Antibody recognition of a Thalassoglobus Hpt domain protein

The target was an Hpt domain protein from Thalassoglobus: MSHQTFQFEQLSEKCLGNQELVQEILVRFQASLSQVVREIEEAVKRNRQAQVKELAHHLKGEAGTMCATEISSLASQVYDAADVPANGQLPQLVSRLSEEASNFHRIVNEYLTVEIH

The starting antibody Fv, numbered sequentially along each chain, was: VH: DVQLQESGPSLVKPSQTLSLTCSVTGDSVKNNHWSWIRKFPGNRLEYMGFVLNPRFREYNPSLKSRISITRDTSKNQYYLDLNSVTTEDTATYYCANRQLEYWGQGTLVTVSA VL: DIVLTQSPATLSVTPGNSVSLSCRASQSVSKFLHWYQQKSHESPRLLIKYATDLVSGIPSRFSGSGSGTDFTLSINSVETEDFGMYFCQQNWFSPPTFGGGTKLEIK

Predicted starting complex, target first:
Amino acid sequence: MSHQTFQFEQLSEKCLGNQELVQEILVRFQASLSQVVREIEEAVKRNRQAQVKELAHHLKGEAGTMCATEISSLASQVYDAADVPANGQLPQLVSRLSEEASNFHRIVNEYLTVEIH
Amino acid sequence: DVQLQESGPSLVKPSQTLSLTCSVTGDSVKNNHWSWIRKFPGNRLEYMGFVLNPRFREYNPSLKSRISITRDTSKNQYYLDLNSVTTEDTATYYCANRQLEYWGQGTLVTVSA
Amino acid sequence: DIVLTQSPATLSVTPGNSVSLSCRASQSVSKFLHWYQQKSHESPRLLIKYATDLVSGIPSRFSGSGSGTDFTLSINSVETEDFGMYFCQQNWFSPPTFGGGTKLEIK
Repeated sequence: MSHQTFQFEQLSEKCLGNQELVQEILVRFQASLSQVVREIEEAVKRNRQAQVKELAHHLKGEAGTMCATEISSLASQVYDAADVPANGQLPQLVSRLSEEASNFHRIVNEYLTVEIH
Repeated sequence: DVQLQESGPSLVKPSQTLSLTCSVTGDSVKNNHWSWIRKFPGNRLEYMGFVLNPRFREYNPSLKSRISITRDTSKNQYYLDLNSVTTEDTATYYCANRQLEYWGQGTLVTVSA
Repeated sequence: DIVLTQSPATLSVTPGNSVSLSCRASQSVSKFLHWYQQKSHESPRLLIKYATDLVSGIPSRFSGSGSGTDFTLSINSVETEDFGMYFCQQNWFSPPTFGGGTKLEIK
């Protein structure tokens, strides 16, 4: 299992090594991430361009703060693609965002799990 | 081996507080994140909540005003307190880790006058 | 809350035959769907995590498939020790939720 895709060490440094705080904000971000991805997917289905941009902008900032740079980058691309819906790239970008959010969730779940043997 | 064991009363009267203990052996309670789950008559399972650390606990919204989950590292235990119980709180209560991979044996609590 | 609907409620099978159990989510839960077995007087036992990943120590006759809203647990060549309750559980959204269960019983 690799954690290099998500920079937990960088997040820990921002939290001054406070592991309880790191765990708290990771759990809160997991919940936020699941909801925002669902909301973006629904807004795209309903052709709500302004809502897609608002949700993507918020996610970009939140993911950046959490050192989840790949999610932040995809959110930025979703934001930009919402301005040009006729080129058809928005559904594919949202699908990639959903996949990366799933990868993040799983990595965090495994990182926070204490293995009992 | 890590083992989880629930303990507490098997009978509680309506309006009282249901208090259960999960005793952890084979590891320190601070090395894991702990949850409570209950199974009602009729096989419906409900996730009740978890304790991450002394300052962060997350509860099922259906129970938010009535539930408290706490831990005591010196006793290697964590606890469930459920206030103002009714007969609808009759269930088998399980302790488990946060990811629900390891479960205690369960304890039946009946709420009855 | 995410509703998980399991079907059938009861499934009668002769040992040696294969079965499939269904779990459907009210919204997409990605691959964050997990399967548990609970025999009489026992605690739930995790069989499959993340829709498809067999837990270490679980017999290879168990397998899982699906993503999003539709998930299946398959048991190839059911053995007598497999009878009991089966539950699906999602943890993509808070709170985690469980399906109503499928009872697997001997025909």

The structures and binding effects described here, however plausible, were all computed and never measured.

The first design swapped a CDR-L2 tyrosine for glutamate, light-chain Y50E. The tyrosine lay against target R106 and hydrogen-bonded to target N109. Our model suggested that the swap severely hindered recognition, and it was dropped. The complex could not be placed reliably. Although glutamate can pair with arginine, it probably could not replace a ring that both supported the arginine and carried a hydroxyl to N109.

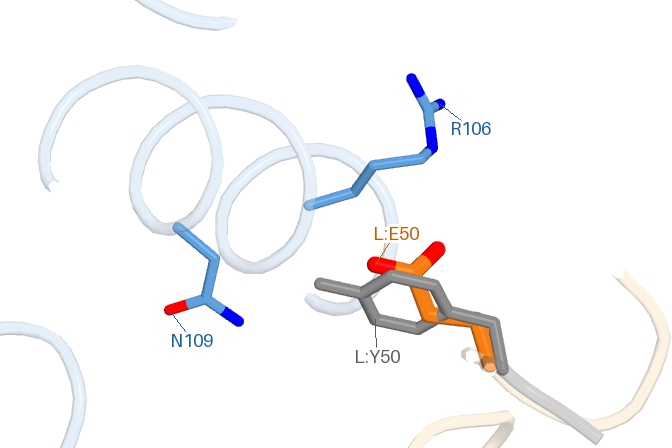
Light-chain Y50E beside target R106 and N109, with the old side chain gray, the new one orange and target residues blue. In every panel, a dashed line is a polar contact in that particular model; only those that persist from model to model count as bonds in the text.

Heavy-chain R98K changed a CDR-H3 arginine that only grazed target V27, Q30, N109 and L112. Binding was computed to be tighter, and this became the best design so far. The lysine kept the positive charge but made no lasting contact with the target, so the contacts did not explain the gain.

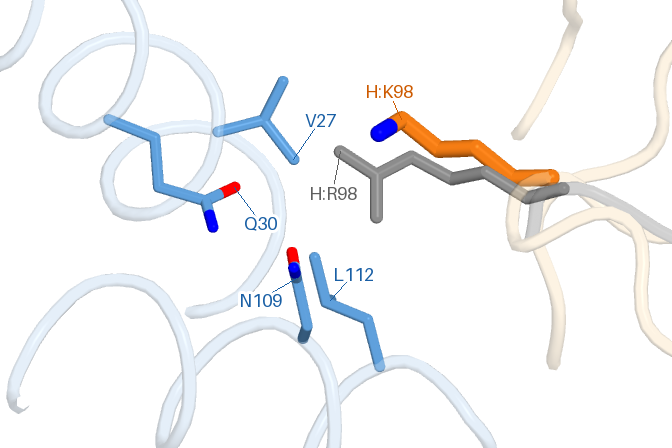
Heavy-chain R98K with target V27, Q30, N109 and L112.

The next design combined heavy-chain F50I with light-chain Y50W and N91H. Heavy-chain F50 brushed target V27, light-chain Y50 held target R106 and N109, and light-chain N91 lightly touched target H105 and N109. In the prediction, the combination seemed to hurt binding badly and was discarded. No dependable binding mode emerged. Losing the tyrosine was a plausible cause, but the swaps could not be judged separately.

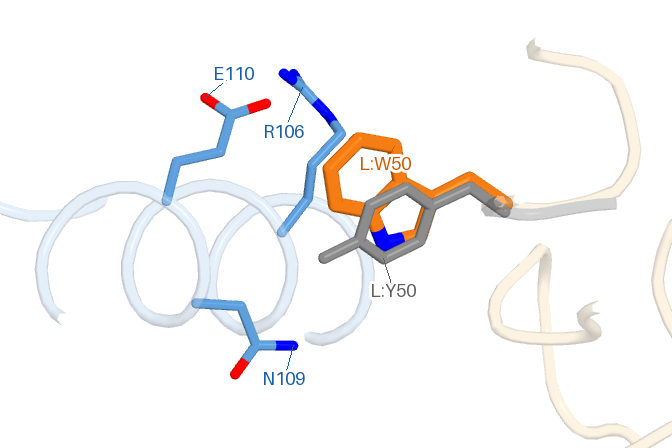
Light-chain Y50W with target R106, N109 and E110.

Heavy-chain N31E placed an acid in CDR-H1, where the asparagine had only glancing contact with target V114. Predicted affinity fell below that of the best design so far, and the asparagine stayed. The glutamate found no steady partner. Its charge may have been unwelcome near the target's acidic tail, though no contact showed this.

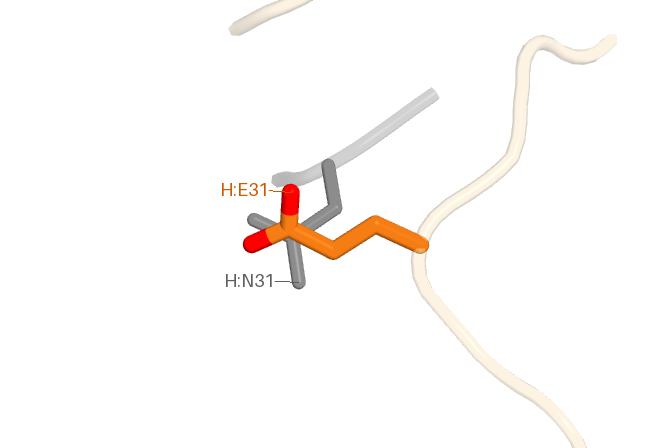
Heavy-chain N31E, with no target residue close enough to be drawn.

Also in CDR-H1, heavy-chain D27Q replaced an aspartate resting against target I116. The model suggested that recognition was essentially unaffected, and the swap was not kept. Glutamine rested against the same isoleucine, a nonpolar partner that presumably had little use for the original charge.

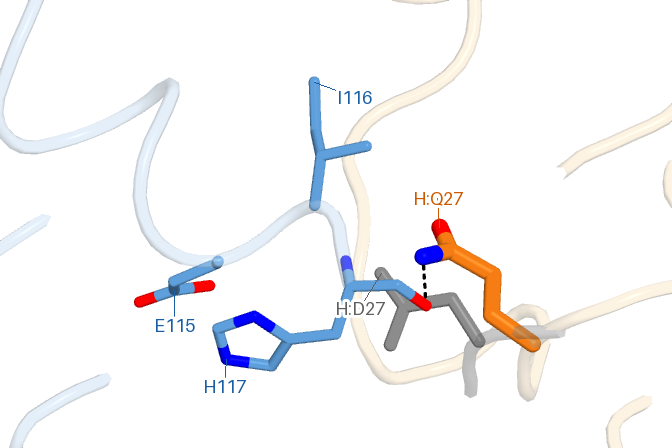
Heavy-chain D27Q with target E115, I116 and H117.

Heavy-chain Q99L was then joined with light-chain K49R and D53L. Heavy-chain Q99 lay against target N109 and T113, the light-chain framework residue K49 grazed target E110, and light-chain D53 formed a salt bridge with target R106. The calculation gave far weaker binding, and all three swaps were dropped. The antibody's position became uncertain. Two leucines facing polar partners, one of them unable to keep a salt bridge, may have been responsible.

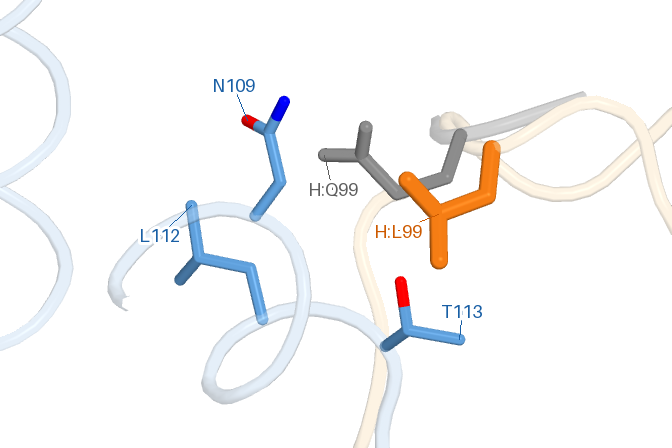
Heavy-chain Q99L, laid onto the earlier design's pose, with target N109, L112 and T113.

Light-chain Y50F removed only the hydroxyl from the tyrosine that contacted target R106 and N109. This seemed to do great harm to predicted binding, and the tyrosine was retained. No trustworthy complex was obtained. Because phenylalanine preserved the ring, the result pointed to the hydroxyl and its hydrogen bond to N109 as important.

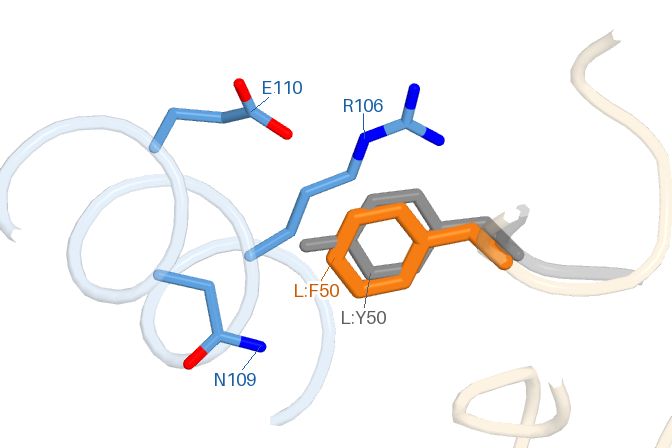
Light-chain Y50F, laid onto the earlier design's pose, with target R106, N109 and E110.

Heavy-chain F56Y added a hydroxyl to a CDR-H2 ring that covered target E24, V27 and R28. Expected affinity stayed about level, and the best design so far was unchanged. Tyrosine covered the same residues without a new hydrogen bond, suggesting that the ring did the work here.

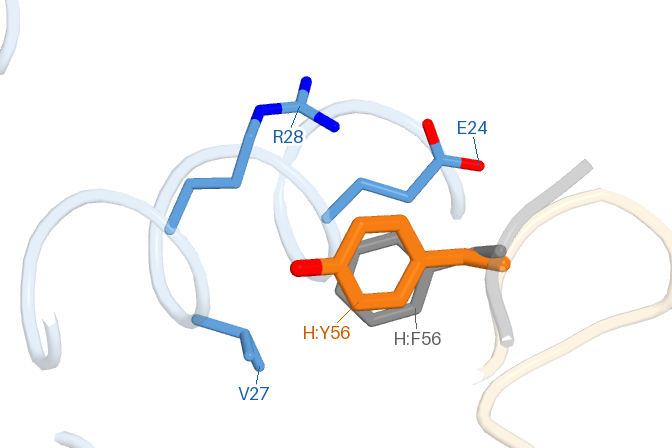
Heavy-chain F56Y with target E24, V27 and R28.

Heavy-chain F56Y appeared again, now with light-chain Y50W and F93L. Heavy-chain F56 met target E24, V27 and R28, light-chain Y50 met target R106 and N109, and light-chain F93 in CDR-L3 met target S34, Q35 and R38. Our model suggested greatly impaired recognition, and the design was set aside. Its binding mode was unresolved. Since F56Y had been tolerated alone, suspicion fell on the light-chain swaps, which removed the tyrosine hydroxyl and an aromatic face beside R38.

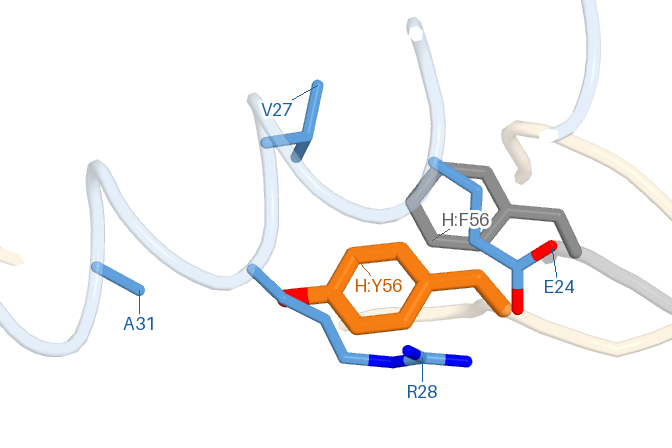
Heavy-chain F56Y with target E24, V27, R28 and A31.

Another design carried heavy-chain D27S and F56P with light-chain D53S. These altered, respectively, the contact with target I116, the ring over target E24, V27 and R28, and the salt bridge to target R106. Computed binding was much weaker, and none was kept. The model could not settle on a complex. Proline offered no aromatic face and constrained the backbone, while serine could not form the salt bridge, but their shares of the loss were unknown.

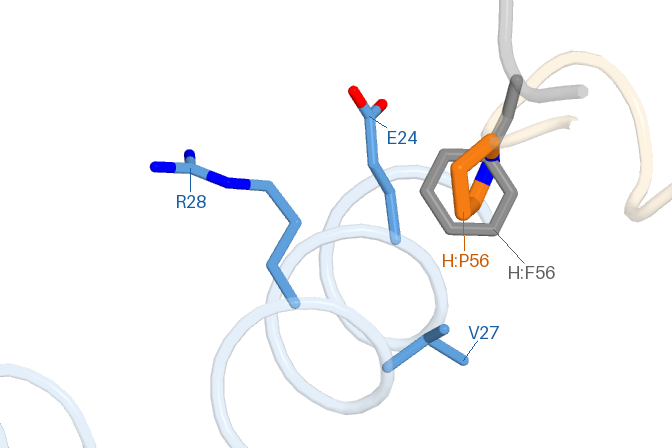
Heavy-chain F56P with target E24, V27 and R28.

Heavy-chain F56W enlarged the ring lying over target E24, V27 and R28. The swap seemed very damaging to modelled binding, so phenylalanine remained. No reliable placement was found. Given that tyrosine had been accepted, the site probably suited a single ring and could not accommodate the broader indole.

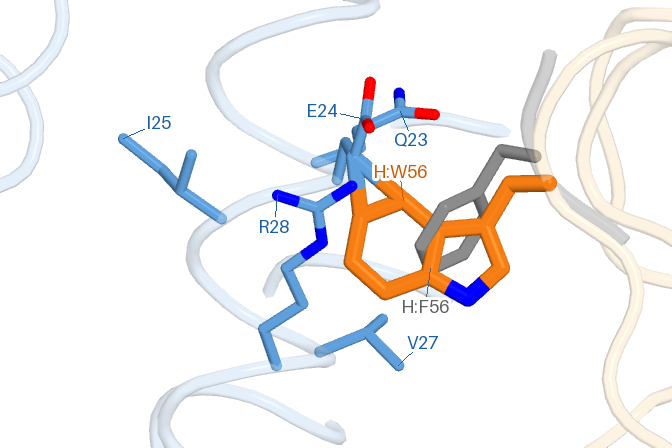
Heavy-chain F56W with target Q23, E24, I25, V27 and R28.

Light-chain Y50I put a branched aliphatic side chain in place of the tyrosine at target R106 and N109. Predicted affinity dropped steeply, and the swap was rejected. The complex was again ill defined. Isoleucine had neither ring nor hydroxyl, and together with glutamate and phenylalanine it suggested that this site needed both.

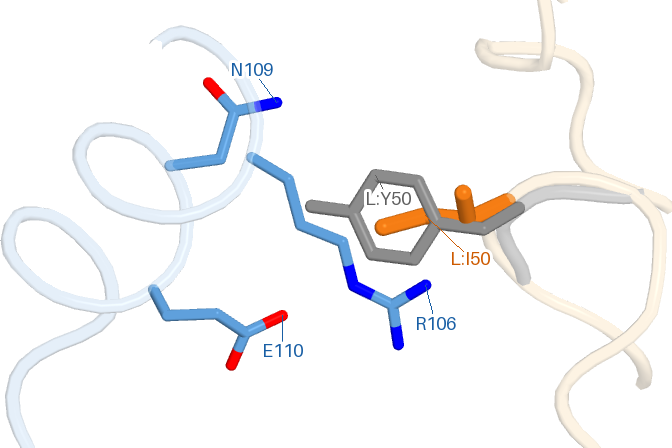
Light-chain Y50I, laid onto the earlier design's pose, with target R106, N109 and E110.

Heavy-chain Y102R was combined with two CDR-L1 swaps, light-chain Q27L and F32N. Heavy-chain Y102 leaned on target I116, light-chain Q27 brushed target R38, and light-chain F32 lay across target S102, H105 and R106. The model suggested enhanced recognition, and all three swaps joined heavy-chain K98 in the best design so far. Light-chain N32 hydrogen-bonded to target S102 and H105, and light-chain L27 settled against target R38, while heavy-chain R102 only skimmed target I116. Light-chain S30 shifted its hydrogen bonding from target S102 to the side chain and backbone of target S98, and light-chain W92 gained contact with target V37. A closer light-chain fit may have produced the gain, but no swap was isolated.

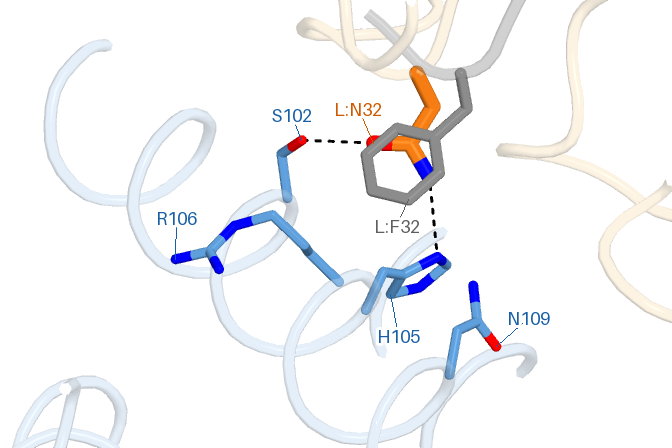
Light-chain F32N with target S102, H105, R106 and N109.

From that design came heavy-chain R102Y with light-chain K31H and N32L. Heavy-chain R102 and light-chain K31 had marginal contacts with target I116 and S102, respectively, and light-chain N32 hydrogen-bonded to target S102 and H105. Computed binding was about the same, and the swaps were not adopted. Light-chain L32 touched the same pair without hydrogen bonds, and heavy-chain Y102 had no steady contact. Light-chain H31 lay against target E99 and S102, bonding to the latter through a backbone hydrogen bond. Light-chain S30 regained its bond to that serine as light-chain W92 lost touch with it. Gains and losses may have cancelled.

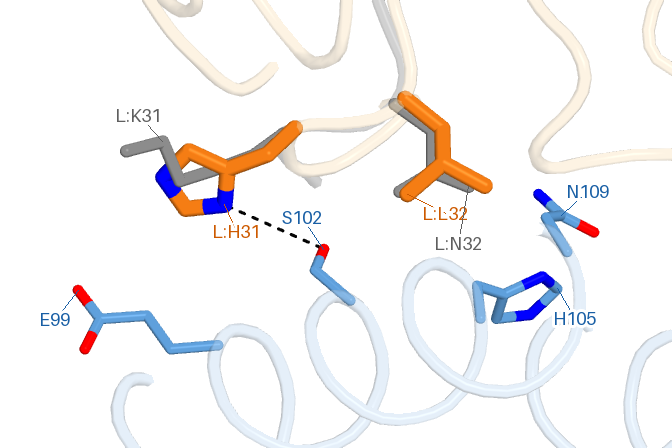
Light-chain N32L and K31H with target E99, S102, H105 and N109.

Heavy-chain R55G and K98R were tried with light-chain F93Y. In the best design so far, heavy-chain R55 formed a salt bridge with target E24, heavy-chain K98 grazed target Q30 and N109, and light-chain F93 rested on target S34 and R38. The set seemed to hurt predicted binding greatly and was abandoned. Heavy-chain G55 lost hold of the target, whereas light-chain Y93 kept the old contacts. Heavy-chain R98 touched target V27 and hydrogen-bonded to Q30 and N109, yet arginine had also been the poorer choice when compared directly with lysine. Its return and the lost salt bridge may both have contributed.

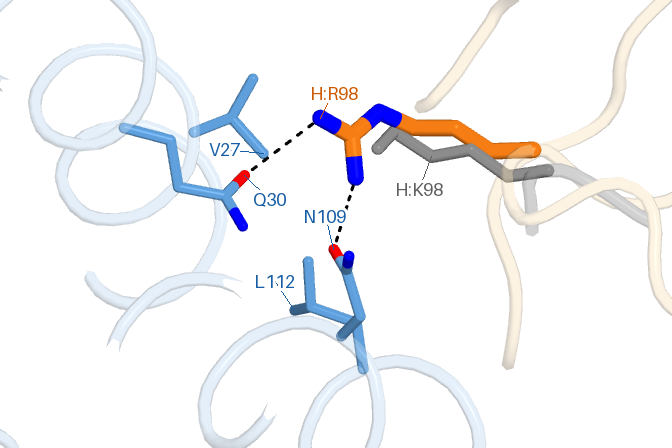
Heavy-chain K98R with target V27, Q30, N109 and L112.

Heavy-chain N53R and Q99H were combined with light-chain F93E. Heavy-chain N53 touched target E20 and hydrogen-bonded to E24. Heavy-chain Q99 lay against target N109 and T113, hydrogen-bonding to the backbone of the first and to the second, and light-chain F93 rested on target S34 and R38. Expected affinity went far down, and the swaps were dropped. Heavy-chain R53 bonded to the backbone of target E20 and formed a salt bridge with E24, but heavy-chain R55 lost its own bridge and heavy-chain L52 lost contact with target Q23 and E24. Heavy-chain H99 held only target T113, and light-chain E93 formed a salt bridge with target R38 but left S34. The new charge pairs apparently did not repay the disrupted contacts.

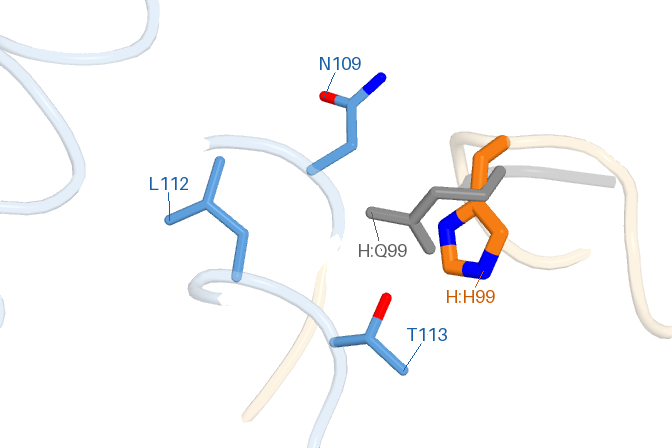
Heavy-chain Q99H with target N109, L112 and T113.

The best design overall carried heavy-chain R98K and Y102R with light-chain Q27L and F32N. It had a confidently modelled interface and was predicted to bind far better than the starting antibody: VH: DVQLQESGPSLVKPSQTLSLTCSVTGDSVKNNHWSWIRKFPGNRLEYMGFVLNPRFREYNPSLKSRISITRDTSKNQYYLDLNSVTTEDTATYYCANKQLERWGQGTLVTVSA VL: DIVLTQSPATLSVTPGNSVSLSCRASLSVSKNLHWYQQKSHESPRLLIKYATDLVSGIPSRFSGSGSGTDFTLSINSVETEDFGMYFCQQNWFSPPTFGGGTKLEIK

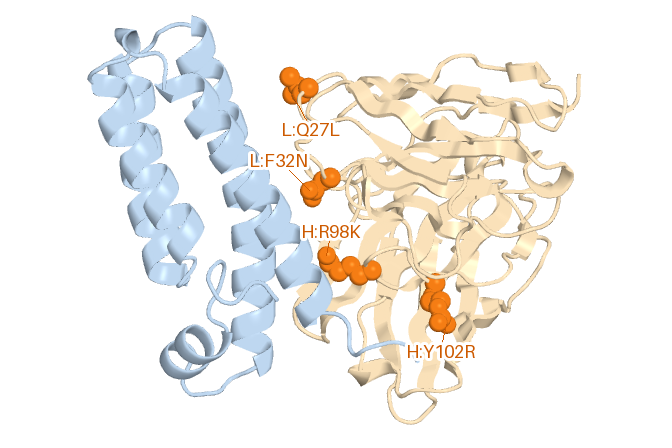
The whole final complex, with the target pale blue, the antibody pale orange and side chains that differ from the start shown as orange spheres.

For this target, the predictions most clearly favored tyrosine at light-chain 50, facing target R106 and N109, and phenylalanine or tyrosine at heavy-chain 56, over target E24, V27 and R28. They also preferred lysine to arginine at heavy-chain 98 and asparagine to glutamate at heavy-chain 31.

Support for other positions came from combined swaps or modelled contacts alone. The favored interface had heavy-chain N53 and R55 as polar partners for target E24, heavy-chain Q99 bonding to target N109 and T113, and aromatic light-chain W92 and F93 spanning the target from S34 and R38 to H105. Light-chain L27 lay against target R38, and light-chain N32 bonded to target S102 and H105, although leucine was tolerated there alongside other swaps. The predictions argued against replacing the light-chain tyrosine, enlarging heavy-chain 56 to tryptophan, or adding charge pairs at the expense of contacts already in place.